User: The target is Immunity protein 35 from Agrococcus, possibly a single domain of it: MDAEREASPGISRERALEIVRLMLDALEAQSGARYAIFDGERGIDGILDHGDVWIVVWNAADFVATGDARRMLIGAGPYLVAKDDGAVAMLPSAFPVDEGVSRWRASRGR

The starting nanobody, numbered sequentially, is: DVQLVESGGGLVQPGGSLRLSCAASESIFSGSTMAWYRQGPGEQRELVAVIFSDGGAAYADSVKGRFTISRDNAKNMVYLLMSNLRPEDTAVYYCNRKRKSPWGQGTQVTVSS

The predicted pose of the binder on its target:
């Protein structure tokens, strides 16, 4: 640990990815499938800076690795990680990210 | 080999509190991010709270403000203080580290009037 605690008071990009990996590990333990966060190699970034939240985009590991649409997991909504307090939620895949974030903010006291 | 051992579960009324404990071997605990998960009846196992090696924490949105995760590195212990419990918190609670540790048997929490 090279960074001082006072120099990193919120949830960093790296920690947001770590949190979502833990959530995916739990899903994998139940389903037996493998999941992955996008790594940018196919033009899809796995984590987006959305102001006060991180947005983490994931899918079936085979789809992430190959881009083969036949392997895509339907209904895999992105995860939201709040930068200030680390609150974590999966956003509904039925909404664009901007709308999903807005709904989440309204539910948490605006 | 040493395992994760969860304890502290029980039957509690809505609005009540419990503190769960997780004893881990040094080989599992040292330098590791630790987490609490839960699995309700017929549900998928879900992440509840995370504690990083430096004591930083993150929470599932559904429990934030009610649950507190903490760690005692000298004792290789992780805790989950649960307050204002609701029936939907009923589950078996498990602790584990990031990636590929064997699961313990868990500890049952039942919130019922």
């Amino acid at each position: 640990m090279d960074a001082e605690r006072e120099a990193s008071p919120g949830i960093s990009r790296e920690r947001a990815l770590e949190i979502v990996r833990l959530m995916l590990d739990a899903l994998e333990a139940q389903s037996g499938a493998r999941y992955a966060i996008f790594d940018g190699e196919r033009g899809i970034d796995g984590i987006l800076d959305h102001g006060d939240v991180w947005i983490v985009v994931w899918n079936a590991a085979d789809f992430v690795a190959t881009g083969d649409a036949r392997r895509m997991l339907i209904g895999a909504g992105p995860y939201l990680v709040a930068k200030d307090d680390g609150a974590v939620a999966m956003l509904p895949s039925a909404f664009p990210v901007d709308e999903g974030v807005s709904r989440w903010r309204a539910s948490r006291g605006r | 080999d040493v395992q994760l051992v969860e304890s502290g579960g029980g039957l509690v009324q809505p609005g009540g509190s419990l503190r769960l404990s997780c004893a881990a071997s040094e080989s599992i605990f040292s330098g590791s991010t630790m987490a609490w998960y839960r699995q309700g009846p017929g549900e998928q196992r879900e992440l509840v709270a995370v504690i990083f090696s430096d004591g930083g924490a993150a929470y599932a949105d559904s429990v934030k403000g009610r649950f507190t995760i903490s760690r005692d590195n000298a004792k290789n212990m992780v805790y989950l203080l649960m307050s204002n419990l609701r029936p939907e918190d009923t589950a078996v609670y498990y602790c584990n580290r990031k990636r590929k540790s064997p699961w313990g048997q868990g500890t049952q929490v039942t919130v019922s009037s």

Advisor: All structures and outcomes here are computed predictions, plausible but untested by experiment.

User: What does Y59K in the binder's CDR2 do?

Advisor: It makes little difference in silico, so the starting design remains the incumbent. Either residue hydrogen-bonds to the target's V88, backbone to backbone, which probably makes the side chain matter little.

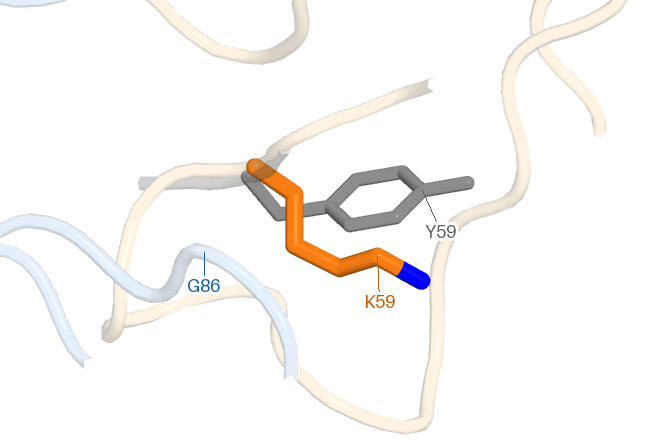
Y59K near the target's G86, with the old side chain gray, the new one orange and target residues blue. These views use one predicted model apiece and draw its polar contacts as dashes; some don't hold up in repeat predictions, and the text doesn't count them.

User: What about F52W in CDR2 together with R99K in CDR3?

Advisor: The pair is superior by the score and becomes the incumbent. F52 lies against the target's R15, E18 and I19. W52 keeps R15 and I19, reaches I11 and hydrogen-bonds to E18, as its indole NH allows. Meanwhile, the binder's R99 sits against the like-charged target R21, whereas K99 only grazes the target's D25. Better packing or eased repulsion could each help, and this round cannot separate them.

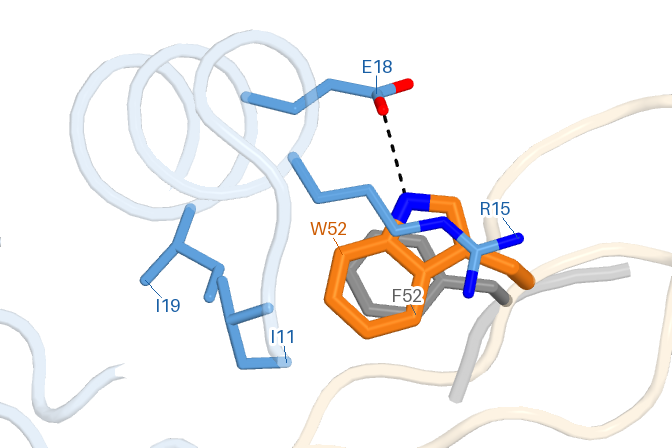
F52W with the target's I11, R15, E18 and I19.

User: How does W52D fare?

Advisor: It is predicted to destabilize the complex greatly, and no reliable binding mode emerges. Aspartate would remove the ring covering the target's I11 and I19 and put a negative charge near its E18.

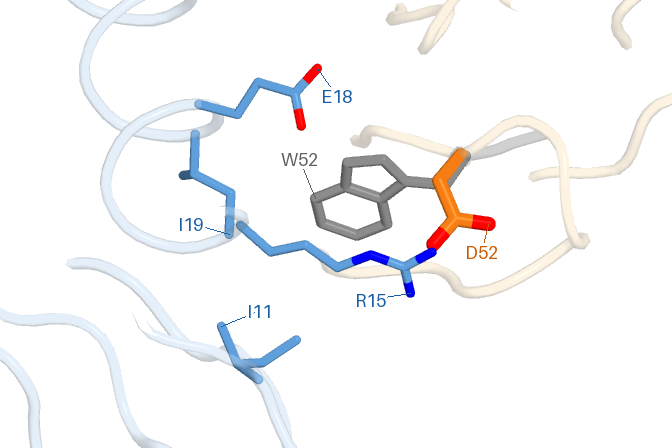
W52D overlaid on the incumbent's pose, by the target's I11, R15, E18 and I19.

User: And A58D, also in CDR2?

Advisor: That underperforms badly in silico, leaving the binder's placement uncertain. A58 rests on the target's I19 and G86. A carboxylate is probably costly against that nonpolar surface, especially with the target's D85 nearby.

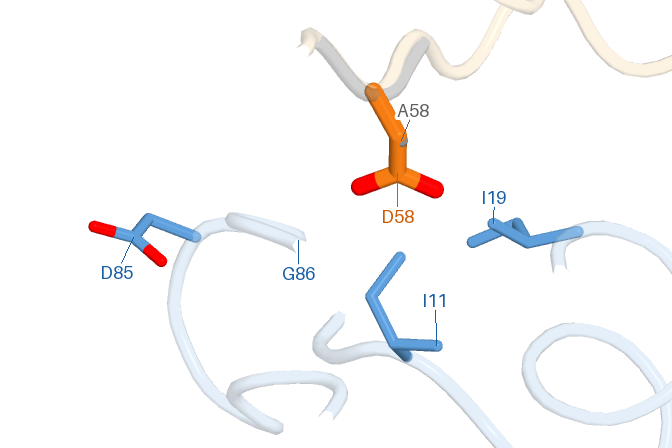
A58D overlaid on the incumbent's pose, by the target's I11, I19, D85 and G86.

User: What happens with W52Y?

Advisor: It is far inferior by the score, without a dependable pose. Tyrosine is aromatic and can donate a hydrogen bond, but its shape may not let it cover the target's I19 and reach E18 as tryptophan does.

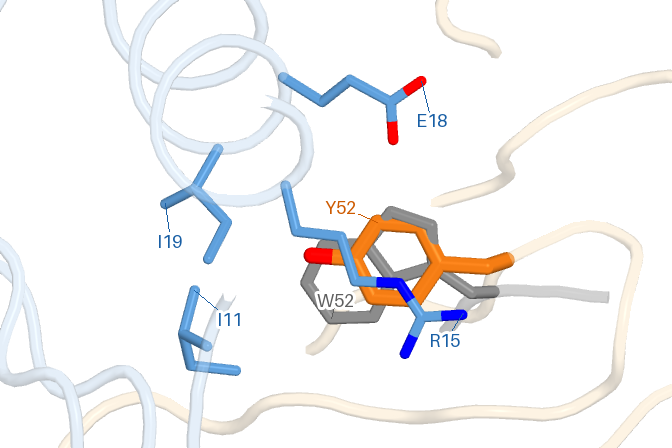
W52Y with the target's I11, R15, E18 and I19.

User: And W52L?

Advisor: The variant underperforms heavily in silico and cannot be placed with confidence. Leucine is hydrophobic, but it lacks both the broad ring and a donor for the target's E18, so nonpolar character alone seems insufficient.

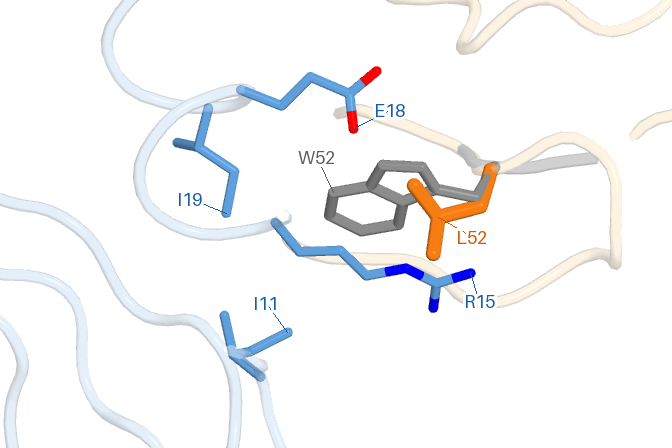
W52L overlaid on the incumbent's pose, by the target's I11, R15, E18 and I19.

User: What does Y59F do?

Advisor: It is about level by the score, so the incumbent stands. Here Y59 only brushes the target's G86, A87 and V88. F59 regains the backbone hydrogen bond to V88, while the binder's Q39 loses its bond to the target's Q30. The tyrosine hydroxyl appears dispensable.

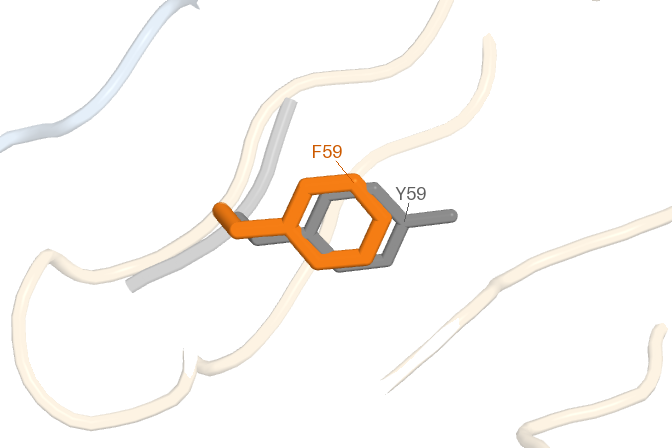
Y59F, with no target residue close enough to draw.

User: How about W52Q?

Advisor: A large destabilization of the complex is predicted, with no trustworthy pose. Glutamine could in principle hydrogen-bond to the target's E18, but it offers little surface for I11 and I19, which suggests a donor alone is not enough either.

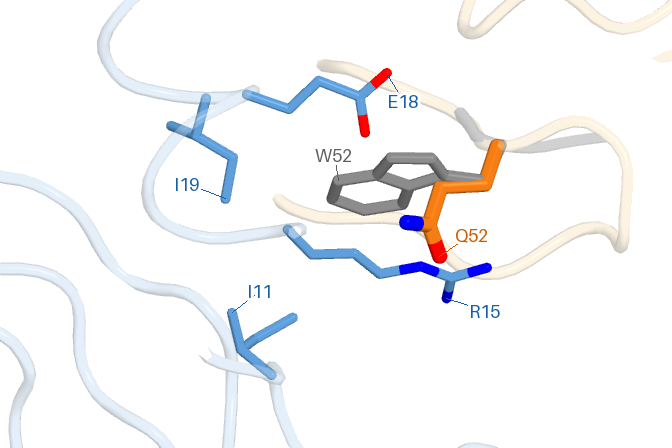
W52Q overlaid on the incumbent's pose, by the target's I11, R15, E18 and I19.

User: What about T33D in CDR1 with W52F?

Advisor: Together they are much inferior by the score, and the arrangement becomes uncertain. The binder's T33 and W52 both hydrogen-bond to the target's E18. Neither replacement can donate that bond, and aspartate may repel the glutamate, though the loss cannot be assigned to one change.

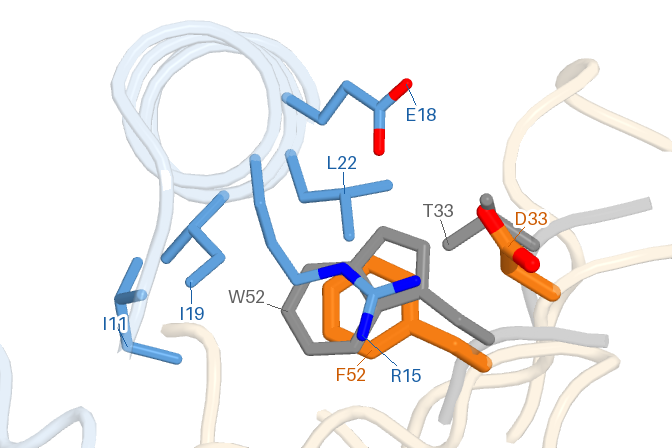
T33D and W52F with the target's I11, R15, E18, I19 and L22.

User: And W52F with D54N?

Advisor: This pair underperforms severely in silico, yielding no credible pose. The binder's D54, in CDR2, forms a salt bridge with the target's R15, which neutral asparagine cannot do. Phenylalanine also gives up the bond to the target's E18, so either loss may contribute.

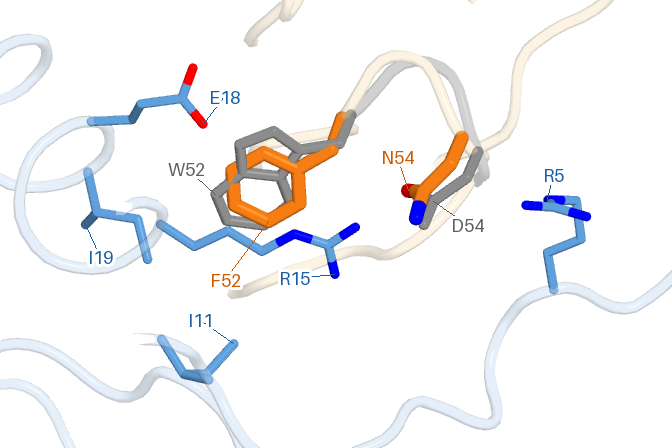
W52F and D54N with the target's R5, I11, R15, E18 and I19.

User: What does K98P in CDR3 do?

Advisor: It is predicted to stabilize the complex and becomes the incumbent. K98 makes a salt bridge with the target's E18, whereas P98 sits against its L22. The binder's A35 and Y37 also close onto L22, and its K99 meets the target's R21, although the binder's A58, D61 and K64 each lose a contact. Enclosing an exposed leucine plausibly outweighs the salt bridge, and proline may also stiffen the loop.

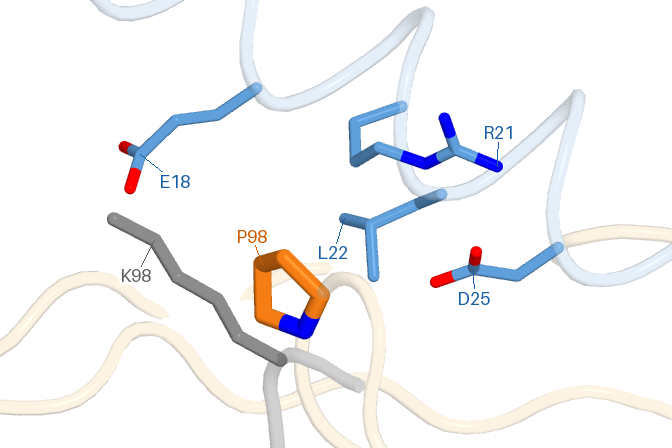
K98P with the target's E18, R21, L22 and D25.

User: How do W52D and P98N fare together?

Advisor: They are far inferior by the score, with no settled binding mode. Polar side chains replace the rings lying on the target's I19 and L22. W52D is already very damaging alone in the earlier design, so this says little about asparagine.

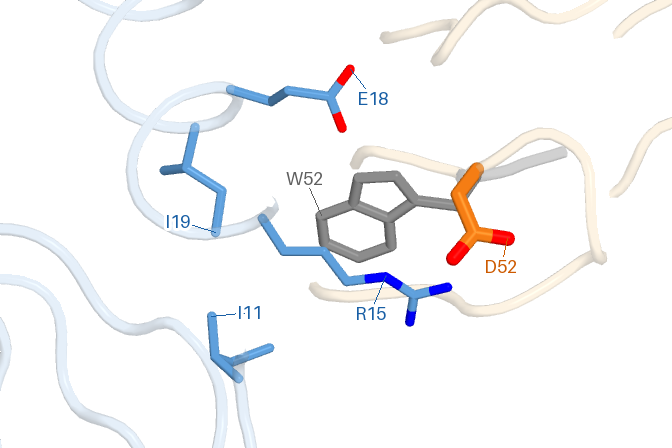
W52D overlaid on the incumbent's pose, by the target's I11, R15, E18 and I19.

User: What about G56A in CDR2?

Advisor: It performs about equally in silico, and the incumbent is kept. Glycine and alanine both just skim the target's R15, so the added methyl seems to fit without contributing.

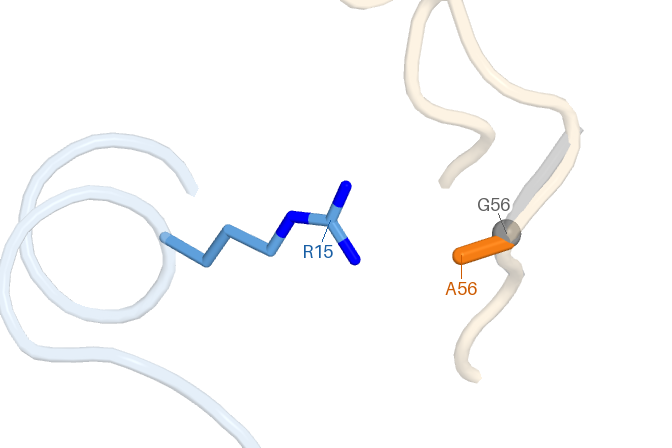
G56A beside the target's R15.

User: And G56T?

Advisor: It is predicted to destabilize the complex substantially. T56 gains a hydrogen bond to the target's R15, and the binder's K64 touches the target's D85. However, the binder's K99 and W103 lose contacts around the target's R21 and D25. The branched side chain may strain the loop or shift the binder, costing more than the new bond provides.

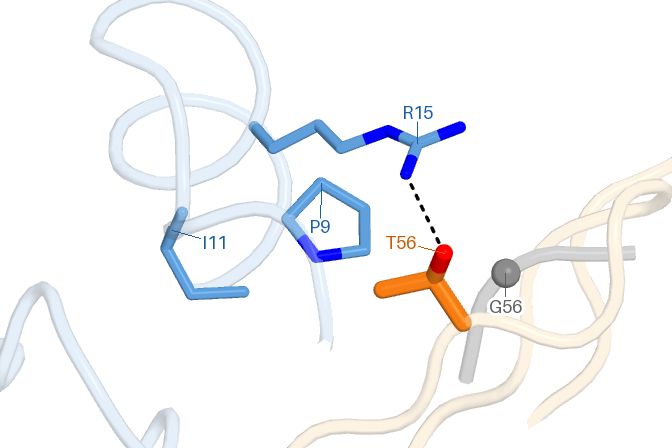
G56T with the target's P9, I11 and R15.

User: What does W52F do alone?

Advisor: It underperforms the incumbent in silico. F52 still lies against the target's R15, E18 and I19, but cannot hydrogen-bond to E18. The binder's T33 and A58 gain some packing, while its K99 and W103 lose some. This isolates a preference for tryptophan, plausibly because it combines a broad ring with a donor.

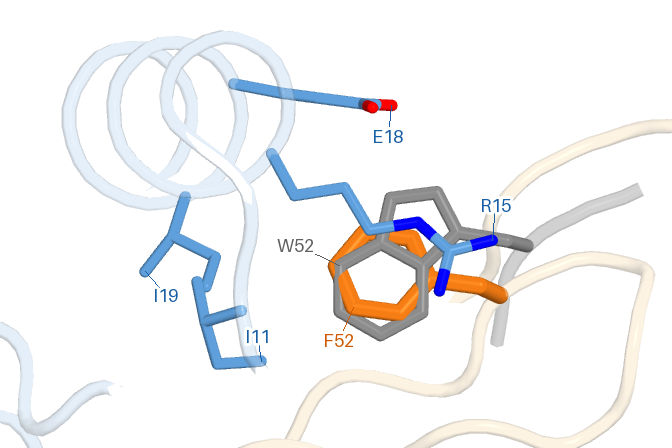
W52F with the target's I11, R15, E18 and I19.

User: And W52T?

Advisor: By the score it is greatly inferior, and the pose is unresolved. Threonine is probably too short to cover the target's R15 and I19 or to replace the bond to E18.

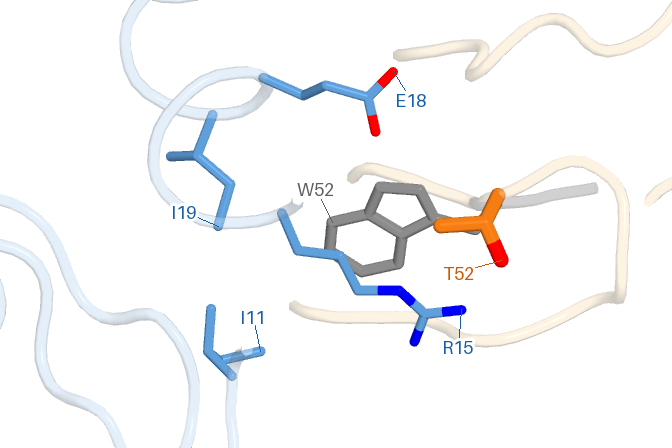
W52T overlaid on the incumbent's pose, by the target's I11, R15, E18 and I19.

User: How does A58W fare?

Advisor: It outperforms the incumbent in silico and takes its place. At this stage A58 only grazes the target's D85. W58 spreads across the target's I19, M23, G86 and V88 and hydrogen-bonds to the G86 backbone, apparently filling a nonpolar patch that alanine leaves open. The binder's K64 trades its salt bridge with D85 for a hydrogen bond to that residue's backbone.

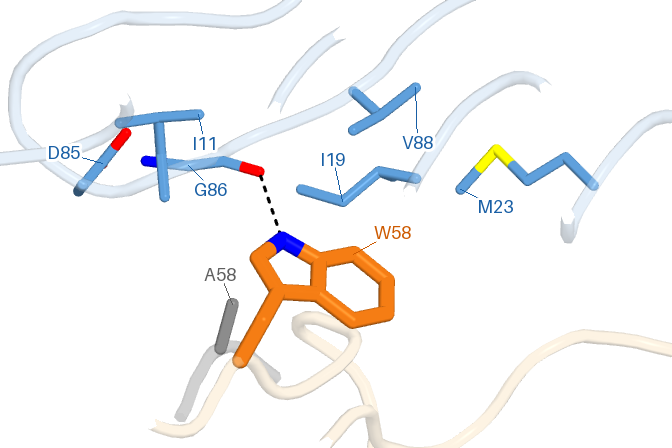
A58W with the target's I11, I19, M23, D85, G86 and V88.

User: What about W58L with P98Y?

Advisor: The combination is predicted to destabilize the complex sharply, and no convincing pose remains. Leucine would cover less of the patch and lose the bond to the target's G86, while tyrosine may crowd its L22. Their separate effects are unknown.

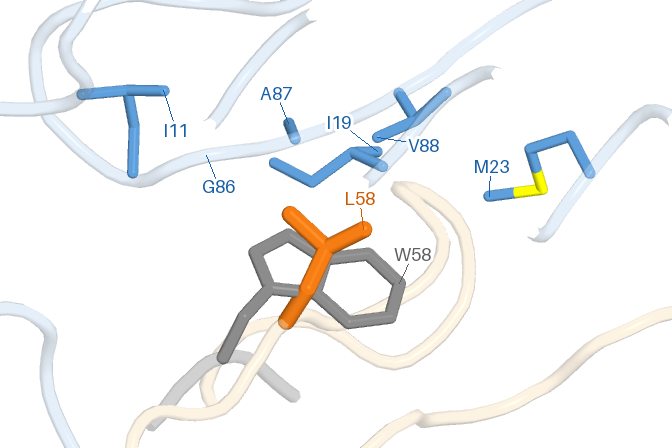
W58L with the target's I11, I19, M23, G86, A87 and V88.

User: Which design is best overall, and what does this target want?

Advisor: The best carries F52W, A58W, K98P and R99K. It is far superior to the start by the score, with a confidently predicted interface.

Its sequence is: DVQLVESGGGLVQPGGSLRLSCAASESIFSGSTMAWYRQGPGEQRELVAVIWSDGGAWYADSVKGRFTISRDNAKNMVYLLMSNLRPEDTAVYYCNRPKKSPWGQGTQVTVSS

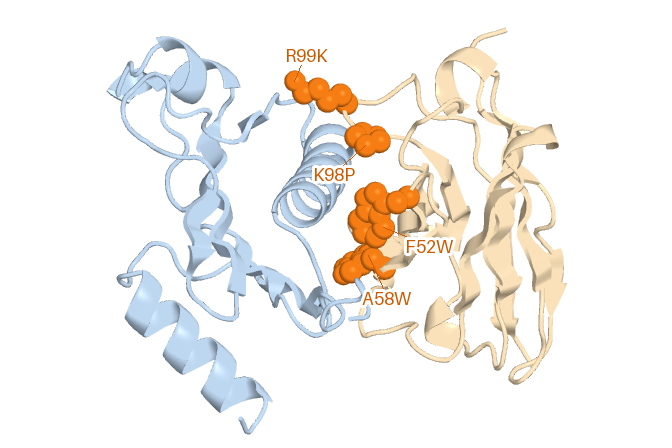
The whole final complex, with the target pale blue, the binder pale orange and changed side chains as orange spheres.

The predictions favor covering the target's nonpolar helical face at I19, L22 and M23, with hydrogen bonds at its edges. Binder positions 52 and 58 do best with tryptophan, which combines broad packing with a bond to the target's E18 or G86 backbone. A compact proline at binder position 98 joins A35, Y37, L47 and V50 around the target's L22.

The favored design also keeps the binder's T33 as a donor to the target's E18, and its D54 opposite the target's R15. It has lysine at 99, although none of these three is tested alone. Binder position 59 tolerates lysine or phenylalanine.

The predictions argue against every tested replacement for the binder's W52, against aspartate at 58, and against threonine at 56, where glycine or alanine fits.